Biochemist: The target is a DUF5655 domain-containing protein from Acidobacteriota: MPHRDRSIGGKAYIFCQKNAMTKPDDAFTVESHFEGKDDSVRRIYDRLLKEARRFGPVMEEPKKTSIHLVNRTAFAGVATRQHALILTIKSDRKLSSPRIHKSEQTSVKRFHHQVKVNSPAEIDSELVSWLQDAYALSG

The starting nanobody, numbered sequentially along its chain: QVQLQESGGGLVQPGGSLRLSCAASGSPVSIYLLGWYRQPPGKQREWVATIYINGGTNYADSVKGRFAISRDNAKNTVYLQMNDLKPEDTAVYYCNAFRNNVDSWGQGTQVTVSS

The two are predicted to dock like this:
């Protein structure tokens, strides 16, 4: 079984810290994850967030290398890249799809699946259904 | 890890066709999520097409029905067949291989569509 970093990938080193009074979580912003990235990456994220909020409340928790999407617990994570984003989706089962380039069993009944998303149009009914299932597990 | 080299770019008239090739070395293409991107003059790089490990494909809306991505695992090569070319297809075209959250890129090949 391939060993896999459980954190959601991506680099945010350019602007990891602001000069205000800080708690570690306050040092990262959603906006900082998109600095220096193509405009299309932000459009993918905005579409993803819009679809997820149709399921219910979603908190954005920006971390060092990813943005966690949270209901009661995190159900998805977003790592931005120069031309795309990597979406990690929580699941209670192993999903089988060519879109999933990496899967990791994180516990007996939990999996994380990764999908590279290149355009807002790839946030289709299949991906939305996976996201909805993840959201239900988090609530 | 994998190294990619594009070829087949050139000058073509609107309505013409061109086939791009991306030769891979150092690793078999069959284990990668493979794609084509392009960078039009003065614009950011944009996604064009993906071929998945199982052979399924997906395309940007602007090229659907005109472009076809394919691969030949025996030749370790990825292709982009471009038909009904338009001036807005003018760009540097880049081959991409993605695995384990690492992107590998070719150097690009110029496609110019001009009347």
């Amino acid at each position: 079984m391939p060993h896999r970093d459980r954190s959601i990938g991506g680099k945010a080193y350019i602007f990891c810290q602001k000069n205000a009074m800080t708690k570690p979580d306050d040092a990262f912003t959603v906006e900082s994850h998109f600095e220096g990235k193509d405009d299309s990456v932000r459009r993918i994220y905005d579409r993803l967030l819009k679809e997820a909020r149709r399921f219910g409340p979603v908190m954005e928790e920006p971390k060092k290398t990813s943005i966690h999407l949270v209901n009661r617990t995190a159900f998805a994570g977003v790592a931005t890249r120069q031309h795309a984003l990597i979406l990690t989706i929580k699941s209670d089962r192993k999903l089988s799809s060519p879109r999933i380039h990496k899967s990791e069993q994180t516990s007996v009944k939990r999996f994380h699946h990764q999908v590279k998303v290149n355009s807002p149009a790839e946030i289709d009914s299949e991906l939305v259904s996976w996201l909805q299932d993840a959201y239900a597990l988090s609530g | 890890q994998v190294q990619l080299q594009e070829s087949g770019g050139g000058l073509v008239q609107p309505g013409g066709s061109l086939r791009l090739s991306c030769a891979a070395s150092g690793s078999p293409v069959s284990i990668y999520l493979l794609g084509w991107y392009r960078q039009p003059p003065g614009k950011q790089r944009e996604w064009v097409a993906t071929i998945y490990i199982n052979g399924g494909t997906n395309y940007a809306d602007s090229v659907k029905g005109r472009f076809a991505i394919s691969r030949d695992n025996a030749k370790n090569t990825v292709y982009l067949q471009m038909n009904d070319l338009k001036p807005e297809d003018t760009a540097v075209y880049y081959c991409n291989a993605f695995r384990n959250n690492v992107d590998s890129w070719g150097q690009g090949t110029q496609v110019t569509v001009s009347s």

Structural biologist: All structures here, and all judgments of stronger, weaker or unchanged binding, are computed rather than measured.

Biochemist: How do isoleucine 31 to aspartate and tyrosine 52 to leucine affect the binder's recognition of the target?

Structural biologist: Predicted recognition suffers greatly. Ile31 in CDR1 has no stable contact, but Tyr52 in CDR2 rests against target Pro98 and Arg99. The variant cannot be placed reliably. Losing the broad aromatic face may be responsible, though neither mutation is isolated.

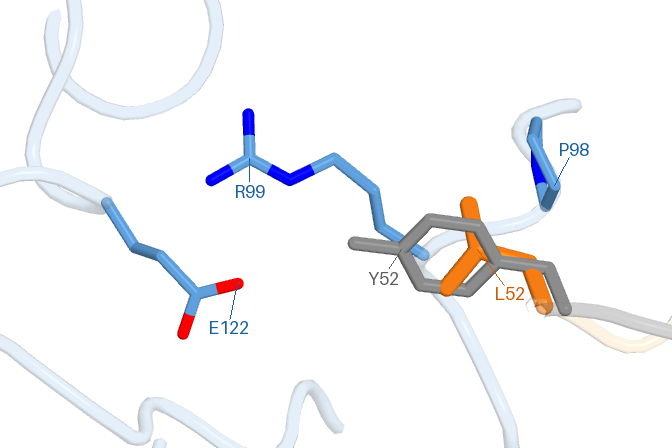
Tyrosine 52 to leucine, overlaid on the parent pose, with the old side chain gray, the new orange, and target Pro98, Arg99 and Glu122 blue. These views use one predicted model apiece and draw its polar contacts as dashes; only those that persist from model to model count as bonds in the text.

Biochemist: Does the variant with asparagine 54 to aspartate and asparagine 96 to aspartate lose affinity?

Structural biologist: No, it gains predicted affinity and becomes the parent sequence. Position 54 stays against target Pro98, while position 96 in CDR3 turns its hydrogen bond to target Lys116 into a salt bridge. Binder Asp103 loses its salt bridge to target Arg81. The new charge pair plausibly outweighs that loss, but either mutation could contribute.

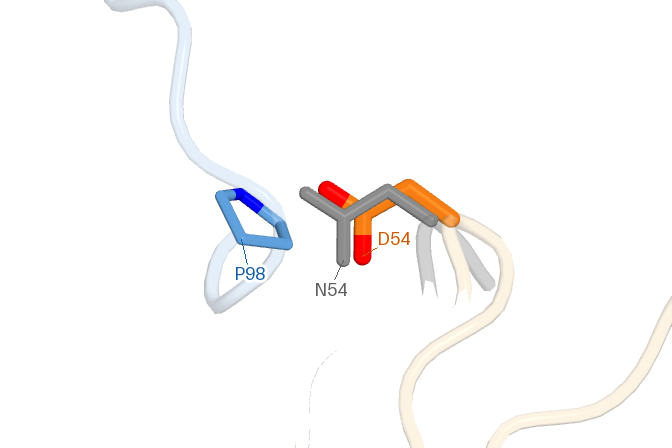
Asparagine 54 to aspartate, beside target Pro98.

Biochemist: How would threonine 50 to serine with tyrosine 52 to tryptophan change engagement?

Structural biologist: Modelled engagement weakens sharply, with no dependable binding arrangement. Thr50 only grazes target Asn118. Tryptophan may be too bulky where Tyr52 meets target Pro98 and Arg99, or threonine's methyl group may matter.

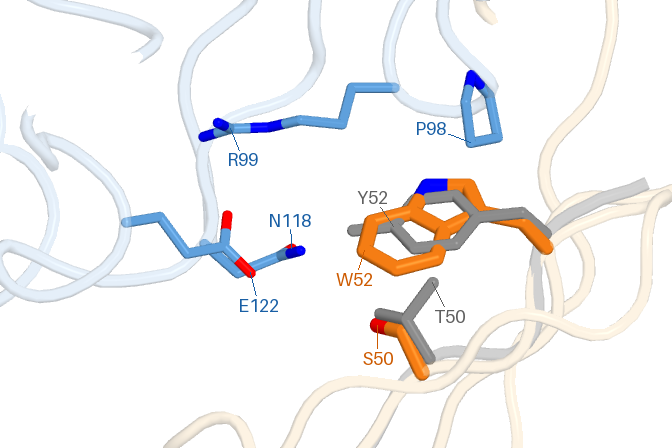
Tyrosine 52 to tryptophan and threonine 50 to serine, with target Pro98, Arg99, Asn118 and Glu122.

Biochemist: Does asparagine 101 to glycine make this a weaker binder?

Structural biologist: Yes, much weaker in the prediction, and its placement is uncertain. Asn101 in CDR3 hydrogen-bonds to target His101 and Gln114, and through its backbone to target Arg81. Glycine removes the side-chain amide and may also loosen the loop.

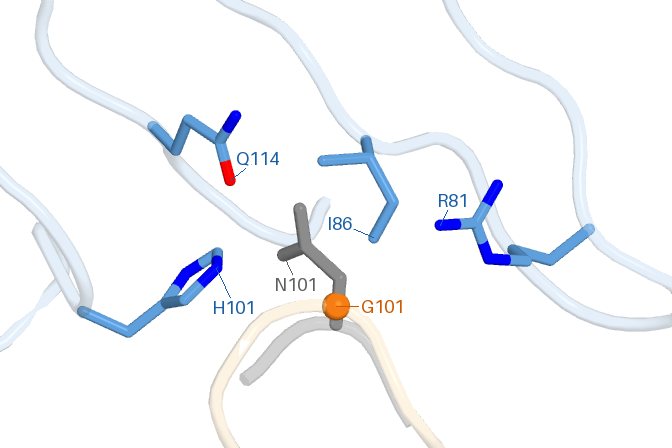
Asparagine 101 to glycine, with target Arg81, Ile86, His101 and Gln114.

Biochemist: Do tyrosine 52 to leucine and valine 102 to aspartate render the binder less effective?

Structural biologist: Yes, it is predicted to bind far less effectively, and no convincing complex emerges. Val102 has no lasting target contact. Suspicion again falls on removing Tyr52's ring from target Pro98 and Arg99, though the added charge could also hurt.

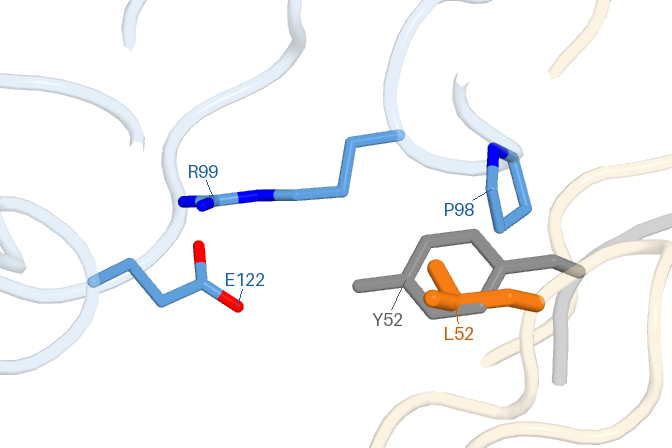
Tyrosine 52 to leucine, with target Pro98, Arg99 and Glu122.

Biochemist: Can you help me understand what asparagine 101 to arginine does to recognition?

Structural biologist: Computed recognition suffers badly. The binder sits differently, with Arg101 forming a salt bridge to target Glu61 and touching target Val70 in place of the old hydrogen bonds. Arginine is probably too long for the original site, and a new salt bridge need not mean a better interface.

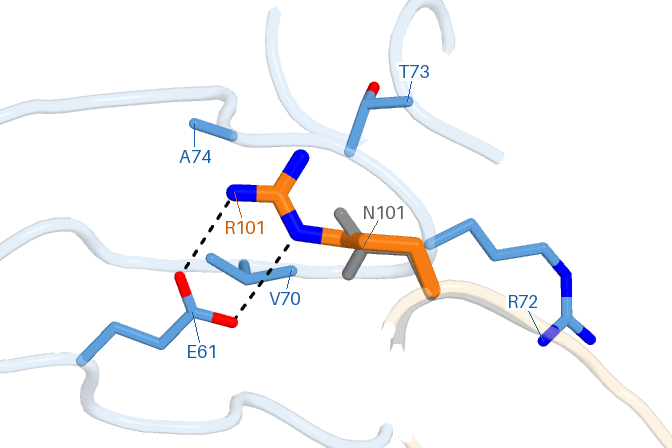
Asparagine 101 to arginine, with the old binder overlaid on the new pose, near target Glu61, Val70 and Arg72.

Biochemist: Is affinity lost with aspartate 54 to valine plus asparagine 101 to serine?

Structural biologist: Yes, predicted affinity falls. Val54 still meets target Pro98. Ser101 keeps the backbone bond to target Arg81 but loses the bonds to target His101 and Gln114, presumably because serine is too short.

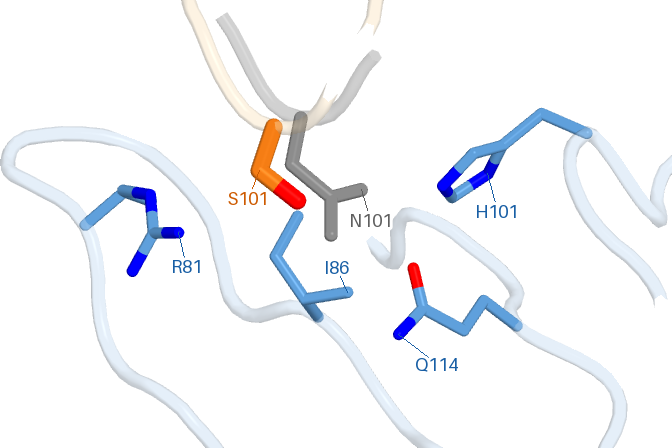
Asparagine 101 to serine, with target Arg81, Ile86, His101 and Gln114.

Biochemist: What happens to engagement with asparagine 58 to glutamate plus asparagine 101 to serine?

Structural biologist: It is expected to weaken greatly, and the binder finds no trustworthy position. Asn58 in CDR2 hydrogen-bonds to target Glu122, so glutamate would bring two negative charges together. That repulsion may compound the loss of Asn101's amide.

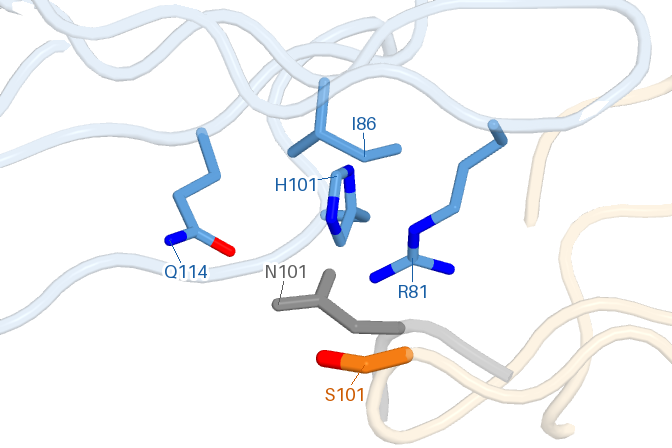
Asparagine 101 to serine, overlaid on the parent pose, with target Arg81, Ile86, His101 and Gln114.

Biochemist: Do phenylalanine 98 to isoleucine and asparagine 101 to tryptophan make a weaker binder?

Structural biologist: Yes, far weaker as modelled, with no reliable contacts to inspect. In the parent, Phe98 in CDR3 lies against target Ile86, His101 and Lys116. Isoleucine may cover that patch poorly, while bulky tryptophan is unlikely to reproduce Asn101's hydrogen bonds.

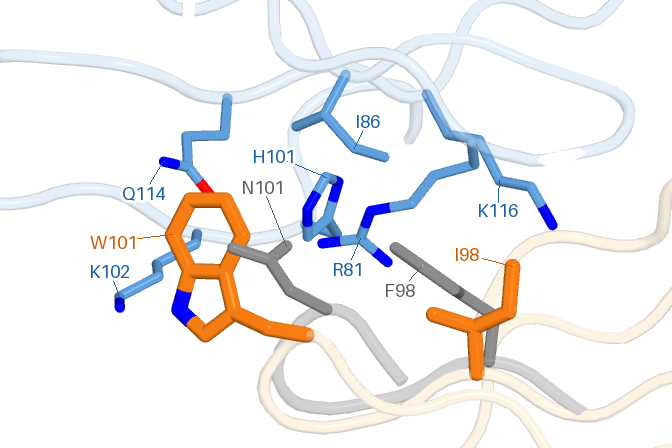
Asparagine 101 to tryptophan and phenylalanine 98 to isoleucine, overlaid on the parent pose, near target Ile86, His101, Gln114 and Lys116.

Biochemist: Does phenylalanine 98 to tyrosine render binding less effective?

Structural biologist: Yes, much less effective by prediction. The ring keeps the same three partners, and binder Leu33 gains contact with target His101, but binder Asn101 loses its bonds to target His101 and Gln114. The extra hydroxyl seems to disturb that neighbouring polar network.

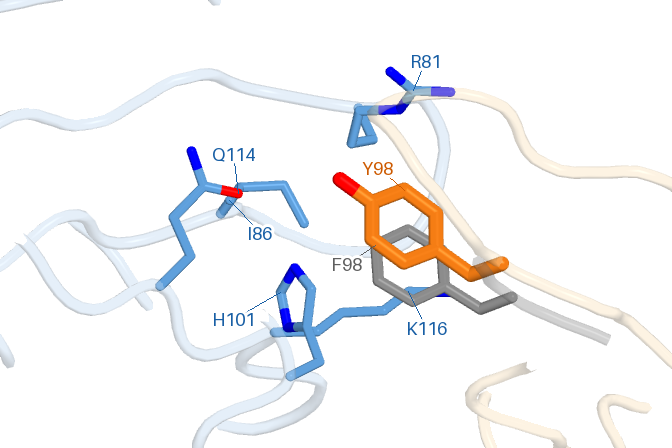
Phenylalanine 98 to tyrosine, with target Arg81, Ile86, His101, Gln114 and Lys116.

Biochemist: I wonder how asparagine 101 to aspartate affects recognition.

Structural biologist: Predicted recognition suffers. Asp101 gains a salt bridge to target Arg81 but gives up the original hydrogen bonds. Aspartate matches asparagine in size but lacks its side-chain hydrogen-bond donor, which suggests that the amide itself matters.

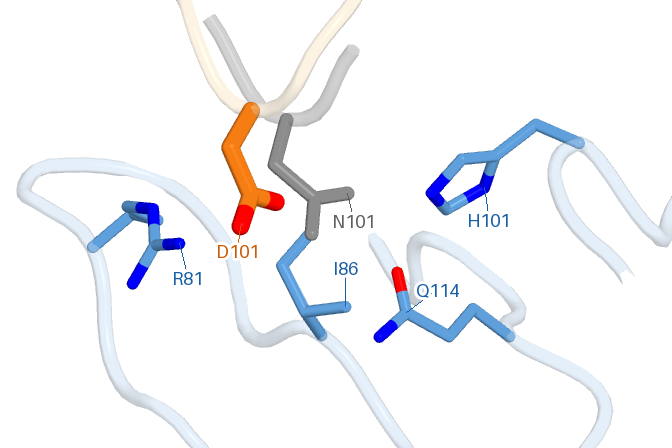
Asparagine 101 to aspartate, with target Arg81, Ile86, His101 and Gln114.

Biochemist: Does the valine 102 to alanine variant lose affinity?

Structural biologist: No, computed affinity is roughly preserved. Neither residue contacts the target consistently, so trimming this side chain appears to cost little. The parent sequence keeps valine.

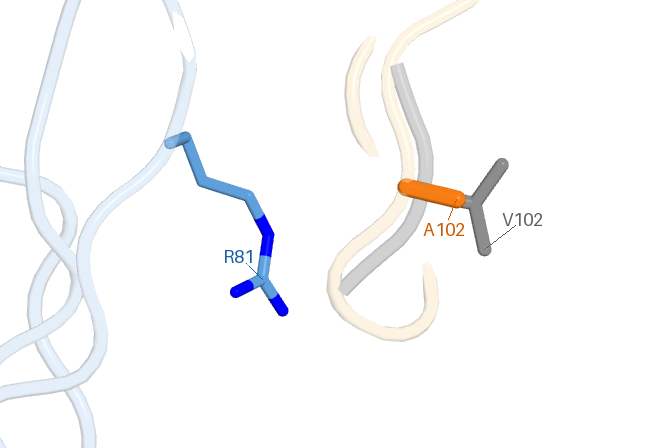
Valine 102 to alanine, with target Arg81.

Biochemist: How would aspartate 54 to valine alone change engagement?

Structural biologist: It leaves modelled engagement essentially unchanged, and the parent keeps aspartate. Both side chains touch target Pro98, so charge seems unimportant here. That points to Ser101 as the liability in their earlier pairing, and to Asp96 as the likelier source of the double aspartate gain.

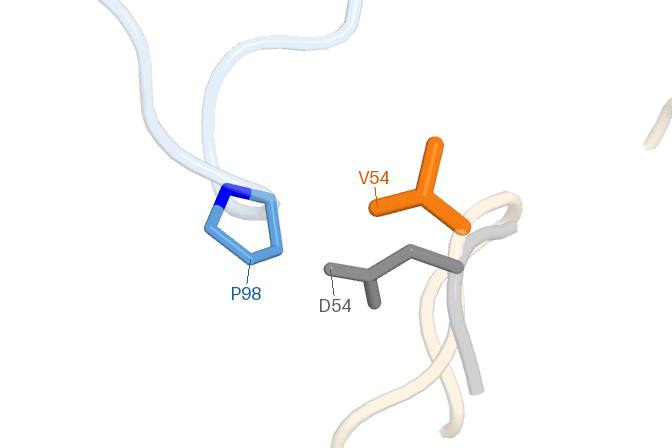
Aspartate 54 to valine, beside target Pro98.

Biochemist: Does leucine 33 to phenylalanine make this a weaker binder?

Structural biologist: No, it is predicted to be stronger, and this becomes the parent sequence. Leu33 in CDR1 touches target Lys116, whereas Phe33 lies against target Arg99 and His101. A flat aromatic ring plausibly suits the planar groups of arginine and histidine.

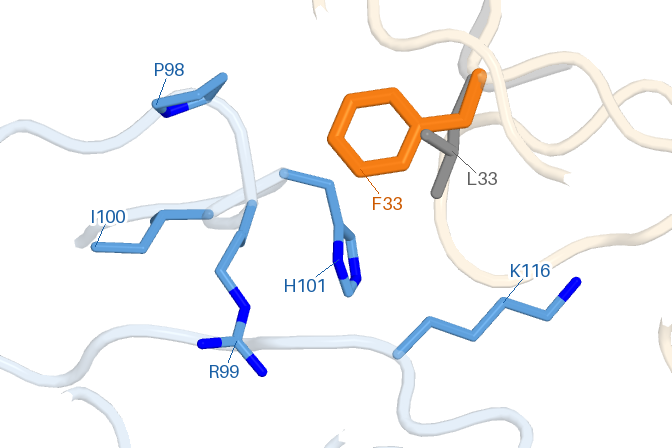
Leucine 33 to phenylalanine, with target Pro98, Arg99, Ile100, His101 and Lys116.

Biochemist: Is the binder less effective with aspartate 54 to arginine and phenylalanine 98 to tyrosine?

Structural biologist: Yes, expected binding drops steeply, leaving no credible placement. Tyr98 is already damaging alone, so it may be explanation enough. The effect of arginine beside target Pro98 cannot be separated out.

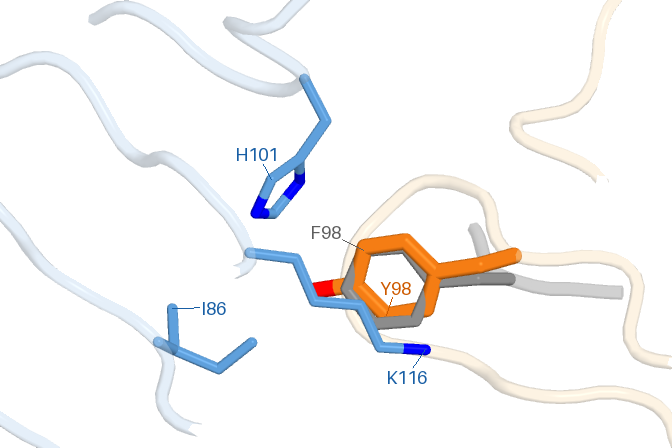
Phenylalanine 98 to tyrosine, with target Ile86, His101 and Lys116.

Biochemist: What is the effect of threonine 50 to alanine on recognition?

Structural biologist: Predicted recognition suffers greatly. Thr50 merely brushes target Asn118, and Ala50 makes no stable contact, which hardly explains so large a drop. Threonine may support the local shape of CDR2, which would also fit the poor result of the variant carrying Ser50.

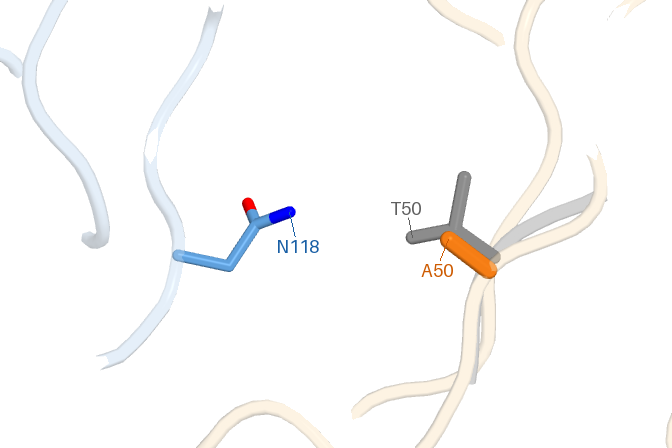
Threonine 50 to alanine, with target Asn118.

Biochemist: Which design is best overall?

Structural biologist: The one combining leucine 33 to phenylalanine, asparagine 54 to aspartate and asparagine 96 to aspartate. Its interface is confidently modelled, and it is predicted to bind far better than the start: QVQLQESGGGLVQPGGSLRLSCAASGSPVSIYFLGWYRQPPGKQREWVATIYIDGGTNYADSVKGRFAISRDNAKNTVYLQMNDLKPEDTAVYYCDAFRNNVDSWGQGTQVTVSS

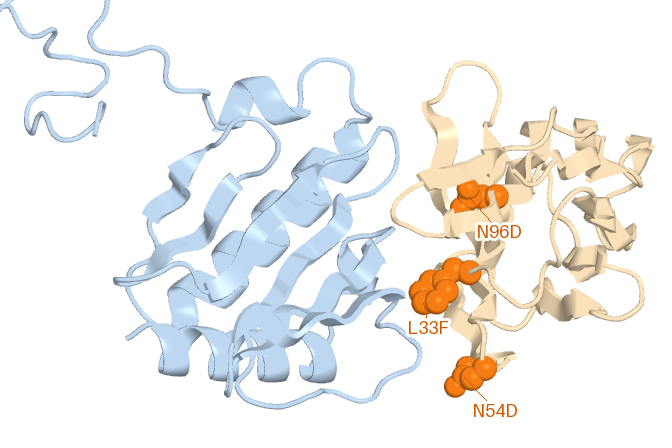
The final complex, with the target pale blue, the binder pale orange and the mutated side chains as orange spheres.

Biochemist: So what does this target want from a binder?

Structural biologist: The predictions favor aspartates at binder positions 96 and 103, both paired with target Lys116, and asparagine at 101, bonding to target His101 and Gln114. They also favor aromatic rings: Phe33 against target Arg99 and His101, Tyr52 against target Pro98 and Arg99, and Phe98 against target Ile86, His101 and Lys116.

The binder's framework contributes too, though no variant tests it. Tyr37, Arg45 and Trp105 gather around target His83, and Tyr37 also bonds to target Asn118. Gln44 meets target Asp38 and Asp39, while Trp47 covers target Asn118, Ser119 and Glu122.

Binder position 54 tolerates valine, and 102 tolerates alanine. The predictions argue against replacing Asn101, adding a hydroxyl to Phe98 or trimming Thr50. On the weaker evidence of paired mutations, they also discourage leucine or tryptophan at 52, and a negative charge at 58 facing target Glu122.